Q: A loop glutamate, flanked by an aspartate and an alanine, marks this site on a fimbrial protein from Gammaproteobacteria. What do the predictions say about an antibody Fv against it?

Target: MKMSKKFLAGALIFSACSALSTVAQADNTITFNGIVSDTTCTATIDGGVTAIDMGTTSVADLKAYTFGAAKNFSFSLADCPTAEEGGNSVARVTFGGVSDTANSDYFKNQATDEPATGVAVALFDEAGNVMKNNEEGSDVDISSGAATIPFTVKMVKSGDADPTKGTVQTTVTYNVTYH

Starting Fv: VH: QVQLVQSGAEVKKPGSSVKVSCKASGGSLLDRAIGWVRQAPGQGLEWVGSVNAFIEFPNYARKFQGRVTITADKSSNIAYMELTSLRFEDTAVYYCARPGLTKKTPGRPRYGYGFDVWGQGTTVTVSS VL: QSALTQPPSASGSPGQSVTISCTGTYNNPLRYNSVSWYQQHAGKVPKLMIFEVSQRPSGVPDRFSGSKSGNTASLTVSGLQAEDEADYYCSSYAYSIREIVFGGGTKLTVL

A: Every structure here, like every gain, loss or unchanged result, is computed rather than measured. Numbering is sequential along each chain, and antibody residues are marked VH or VL, while unmarked ones belong to the target. That glutamate, Glu126, meets CDR-L3. CDR-H2 lies against Phe67, Phe124 and Lys154, CDR-H3 near Asn129, and CDR-L1 near Asp141.

Q: The first step combines VH G112A with VL R31F and Y95F. VH Gly112 has no steady contact, VL Arg31 hydrogen-bonds to Ser89, and VL Tyr95 grazes Asp139. What happens?

A: The set is predicted to be tolerated, without gain, so the parent sequence stays. None of the new residues holds a contact. The pose shifts, and VL Tyr32 loses its hydrogen bond to Asp141, perhaps offset by VL Asn28 and Leu30 settling against that aspartate.

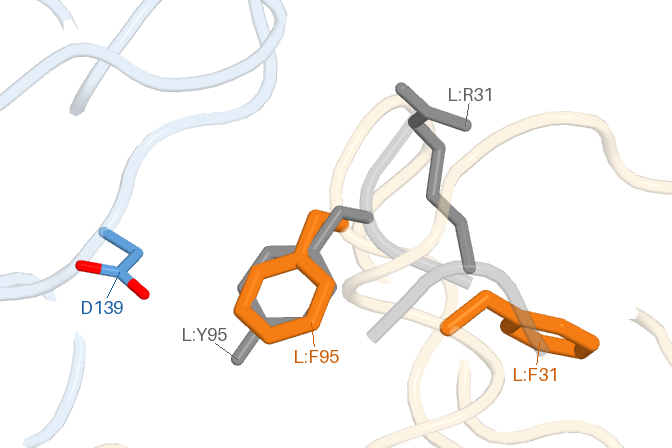
VL R31F and Y95F near Asp139, with old side chains gray, new ones orange and target residues blue. Only one of the repeated predictions is pictured each time, with dashes for its possible hydrogen bonds; only those that persist from model to model count as bonds in the text.

Q: What about VH F54D and I55V with VL R98S? VH Phe54 rests on Phe67, Phe124 and Lys154, and VH Ile55 on Glu126, Gly128 and Thr152. VL Arg98 forms a salt bridge with Glu126.

A: This is a far poorer predicted binder, with no reliable pose. Putting a charge against aromatic rings and removing a salt bridge could each be costly.

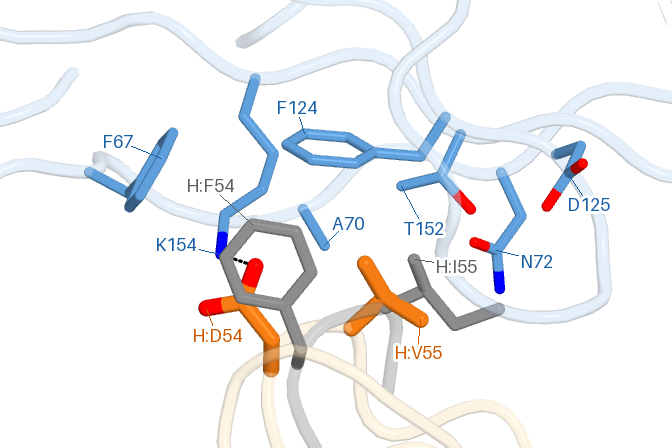
VH F54D and I55V with Phe67, Phe124, Thr152 and Lys154.

Q: And VH R32F with VL P29I and Q55K, where none of the original residues steadily touches the target?

A: They are expected to hurt. The replacements make no contact either, but VL Tyr32 lets go of Asp141, and VL Arg31 leaves Ser89 for Asp139, nearing the like-charged Arg92. The effect may be indirect, through CDR-L1.

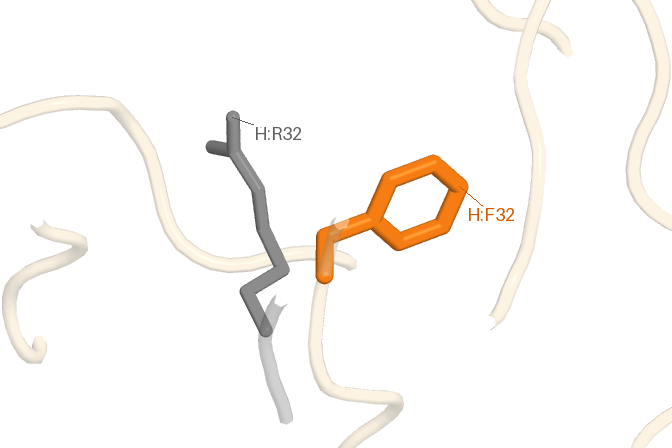
VH R32F, with no target residue nearby.

Q: Next come VH L30R and E56Q with VL R31K. VH Leu30 is off the interface, VH Glu56 lies against Ala70, and VL Arg31 bonds to Ser89.

A: The combination is predicted to be very damaging, and the Fv finds no dependable placement. It adds net positive charge, but no single cause can be identified.

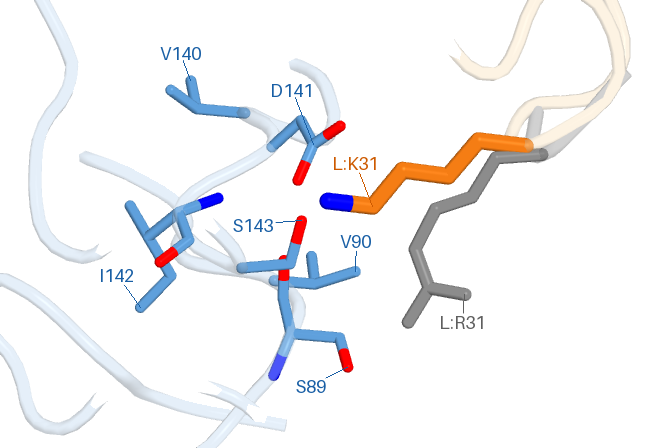
VL R31K with Ser89, Val90 and Asp141.

Q: Within CDR-H3, VH Lys104 has no lasting contact and VH Pro109 brushes Asn129. How do K104R and P109R fare?

A: Predicted binding is much poorer, and the pose becomes uncertain. Such slight contacts do not explain that.

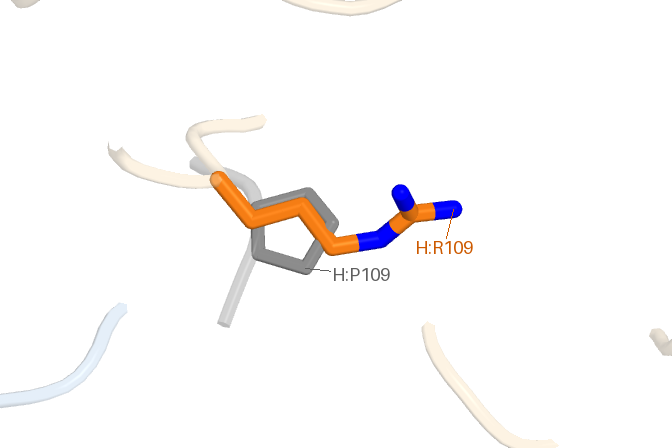
VH P109R, with no target residue in range.

Q: Consider VH R110T with VL Y32L and Y93R. VH Arg110 touches Asn129 and the Val130 backbone, VL Tyr32 covers Val90, Asp139 and Asp141, and VL Tyr93 hydrogen-bonds to Glu126.

A: These are expected to hurt badly. No credible complex emerges, plausibly because contacts in several loops are disturbed together.

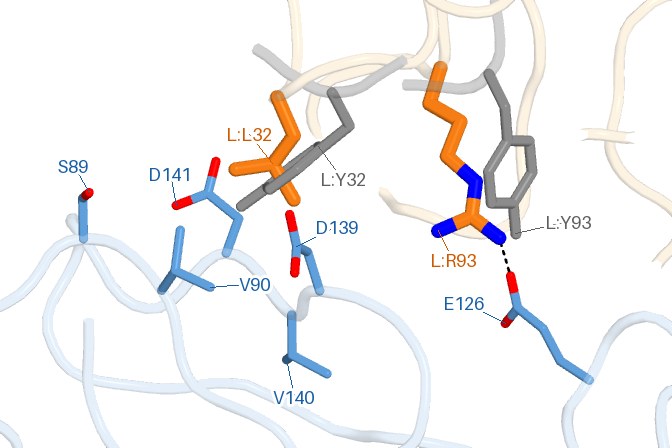
VL Y32L and Y93R with Val90, Glu126, Asp139 and Asp141.

Q: What if VH E56Q, at the Ala70 contact, is paired with VL Y93Q, at the hydrogen bond to Glu126?

A: The result is a much poorer predicted binder, without a settled pose. Glutamine can donate hydrogen bonds, but it may lack the reach and rigidity of VL Tyr93, and the lost VH charge may also matter.

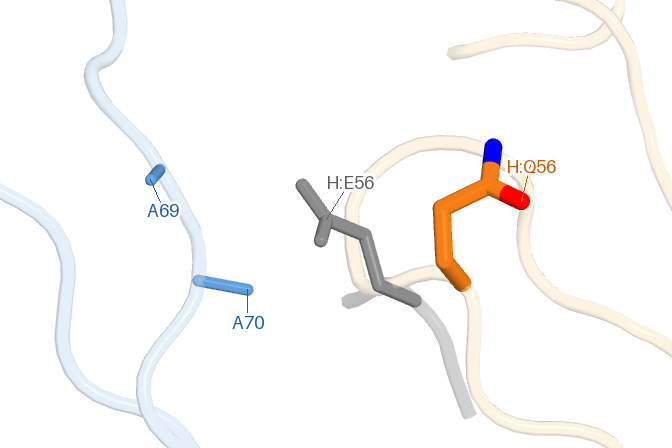
VH E56Q beside Ala69 and Ala70.

Q: Now VH F54Y joins VL S96R and R98Y. VH Phe54 sits against Phe67 and Phe124, VL Ser96 skims Asp141, and VL Arg98 pairs with Glu126.

A: The predictions rate this as severely damaging and give no trustworthy pose. Tyrosine cannot supply the salt bridge, and an added hydroxyl may fit poorly among the target's rings.

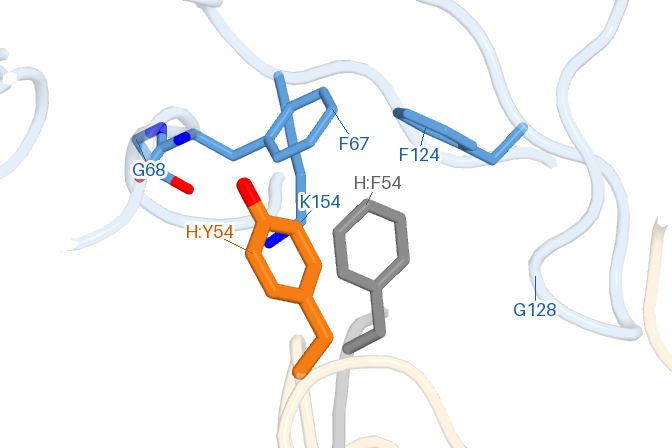
VH F54Y with Phe67, Phe124 and Lys154.

Q: VH Ile55 nestles against Glu126, Gly128 and Thr152, and VH Phe57 against Pro150. What do I55K and F57A do?

A: They are expected to hurt greatly, leaving the binding mode unresolved. Both give up hydrophobic packing, and the lysine could be repelled by Lys154.

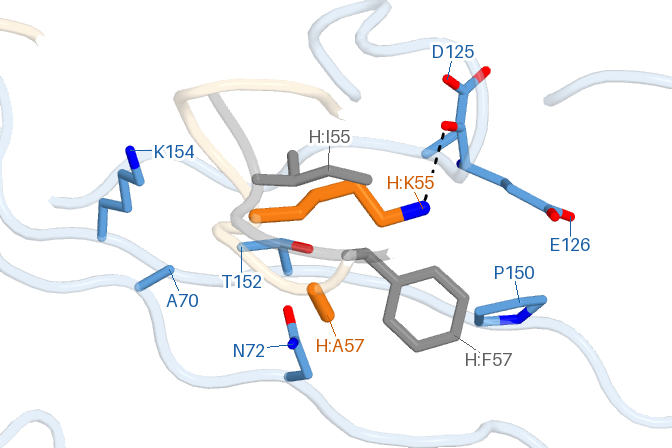
VH I55K and F57A with Glu126, Pro150, Thr152 and Lys154.

Q: What of VH K104R with VL R31F and Y32G? VH Lys104 is free of the target, VL Arg31 bonds to Ser89, and VL Tyr32 lies over Val90, Asp139 and Asp141.

A: This is a better predicted binder and becomes the parent sequence. In a shifted pose, VL Phe31 packs against Ala83 and Ser143, and the VL Gly32 backbone bonds to Asp141. VH Arg104 nears the like-charged Arg92, while VH Arg108 gains a salt bridge with Glu135. Removing the tyrosine may let the new ring settle, since VL R31F made no contact with it present, though no mutation is isolated.

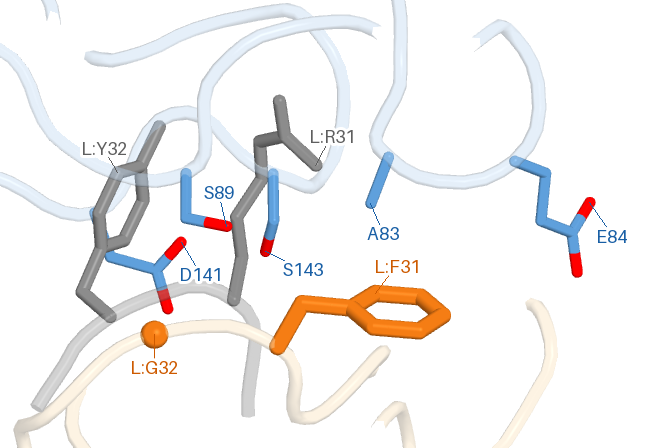
VL R31F and Y32G with Ala83, Ser89, Asp141 and Ser143.

Q: On that parent, how about VH L101A and P109R with VL N33D? Neither VH residue holds a contact, and VL Asn33 only grazes Asp139.

A: The trio is predicted to be highly damaging. The new residues stay clear of the target, and VH Arg108 and Arg110 lose their salt bridges with Glu135. CDR-H3 may be reshaped, and an aspartate may be unwelcome near Asp139.

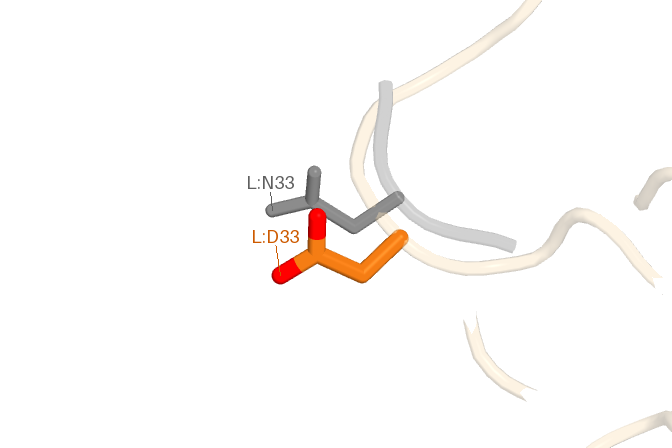
VL N33D, with no target residue close by.

Q: And VH P99Q, P109R and G114Y, all at positions without steady contact?

A: They make a far poorer predicted binder that cannot be placed reliably. The contacts offer no explanation, though a tyrosine in place of glycine could crowd the loop's base.

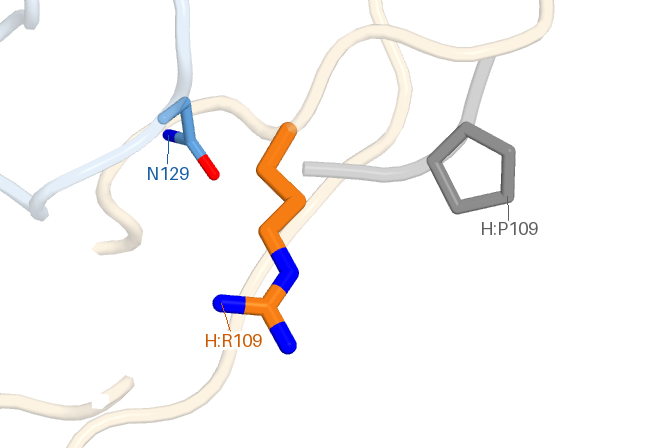
VH P109R near Asn129.

Q: VH Glu56 touches Ala70, while VH Arg110 now pairs with Glu135 and contacts Asn129, Glu136 and Gly137. What follows from E56F and R110F?

A: Heavy damage is predicted, with no convincing pose. Phenylalanine offers neither charge nor side-chain hydrogen bonds, which probably suits the polar stretch around Glu135 poorly.

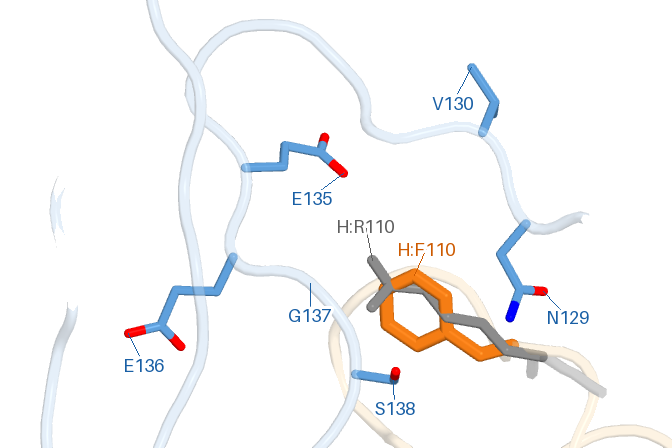
VH R110F with Asn129, Glu135, Glu136 and Gly137.

Q: What about VH P58T and P109R with VL Q55K? None of the old residues keeps a contact.

A: Together they are expected to help, and they are carried forward. Only VH Arg109 reaches the target, just brushing Asn129. The VH Ile55 backbone gains a bond to Asn72, VH Arg110 trades Glu135 for Asp125, and VH Arg108 loses contacts. Replacing VH Pro58 might let CDR-H2 relax, but that is unproven. The other two mutations also appear in losing steps, so context seems to matter.

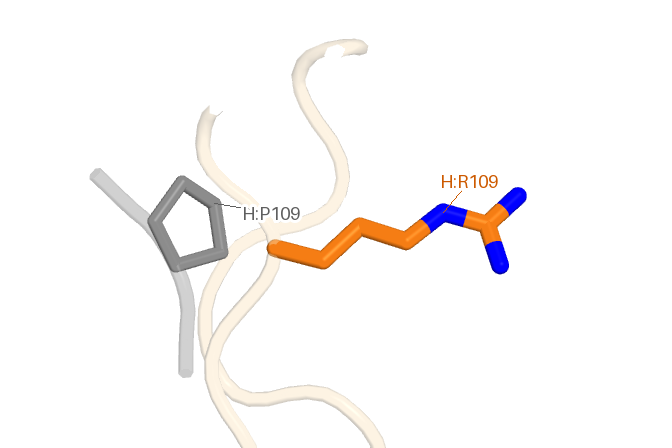
VH P109R, with no target residue near enough to draw.

Q: Take VH F54W and E56T with VL F31L. VH Phe54 still meets Phe67, Phe124 and Lys154, VH Glu56 bonds to the Ala70 backbone, and VL Phe31 now lies on Ser89, Asp141 and Ser143.

A: Expected binding is far poorer, and no pose is dependable. Tryptophan may be too bulky, threonine too short, or leucine too small to cover the same surface.

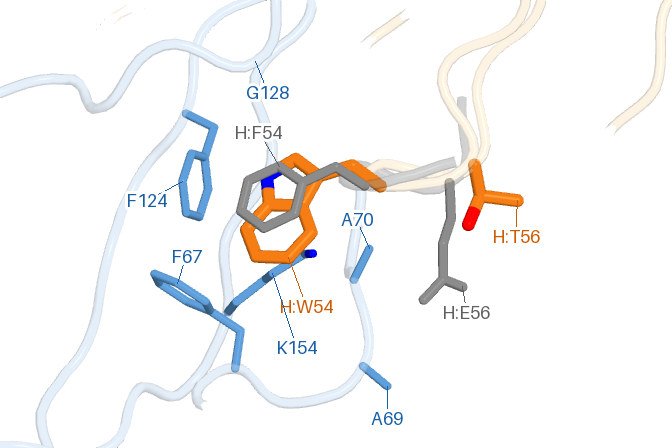
VH F54W and E56T with Phe67, Ala70, Phe124 and Lys154.

Q: How do VH P99Q and K103R fare, when neither old residue steadily touches the target?

A: The pair is predicted to be advantageous and is kept. VH Gln99 hydrogen-bonds to the Ala127 backbone, which proline cannot do, while VH Asn52 loses its bond there. VH Tyr111 packs onto Gly128 and Asn129, and VL Asn28 bonds to Asp141. VH Arg103 sits near the like-charged Lys132, so closer loop packing seems the likelier benefit, although VH P99Q accompanies an earlier loss with other partners.

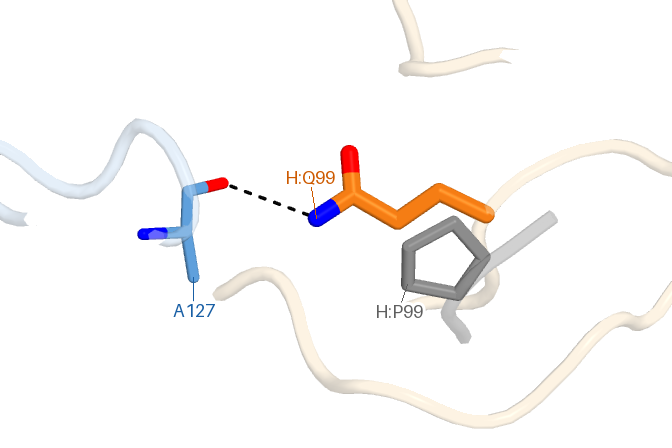
VH P99Q beside Ala127.

Q: Which design comes out best overall?

A: That one, a far better predicted binder than the start, with a confidently modelled interface. It carries VH P58T, P99Q, K103R, K104R and P109R, and VL R31F, Y32G and Q55K.

Final Fv: VH: QVQLVQSGAEVKKPGSSVKVSCKASGGSLLDRAIGWVRQAPGQGLEWVGSVNAFIEFTNYARKFQGRVTITADKSSNIAYMELTSLRFEDTAVYYCARQGLTRRTPGRRRYGYGFDVWGQGTTVTVSS VL: QSALTQPPSASGSPGQSVTISCTGTYNNPLFGNSVSWYQQHAGKVPKLMIFEVSKRPSGVPDRFSGSKSGNTASLTVSGLQAEDEADYYCSSYAYSIREIVFGGGTKLTVL

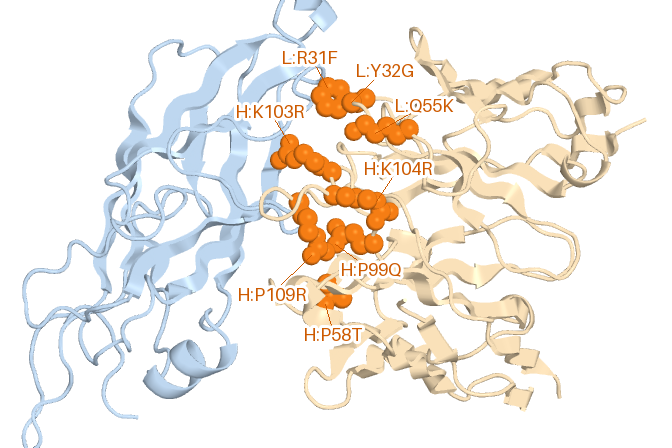
The final complex, with the target pale blue, the Fv pale orange and mutated side chains as orange spheres.

Q: So what does this target want from a binder?

A: The predictions favor a hydrophobic CDR-H2, with VH Phe54 against Phe67, Phe124 and Lys154, VH Ile55 against Phe124, Gly128 and Thr152, and VH Phe57 on Pro150. Between them, VH Glu56 bonds to the Ala70 backbone. Glu126 is best served by a positive charge and a hydrogen-bond donor, VL Arg98 and Tyr93.

The loop from Ala127 to Asn129 suits polar and aromatic partners: VH Gln99, Arg110, Tyr111 and Tyr113. In CDR-L1, the favored arrangement is the VL Phe31 ring over Val90 and Asp139 to Asp141, with a glycine next to it.

The predictions argue against charging or resizing the CDR-H2 hydrophobic residues, removing Glu126's partners, or replacing VH Glu56 or Arg110. Every step that does so fares much worse, though always with several mutations at once. The predicted gains come from CDR-L1 and from positions with no steady contact beforehand, and they depend on the combination.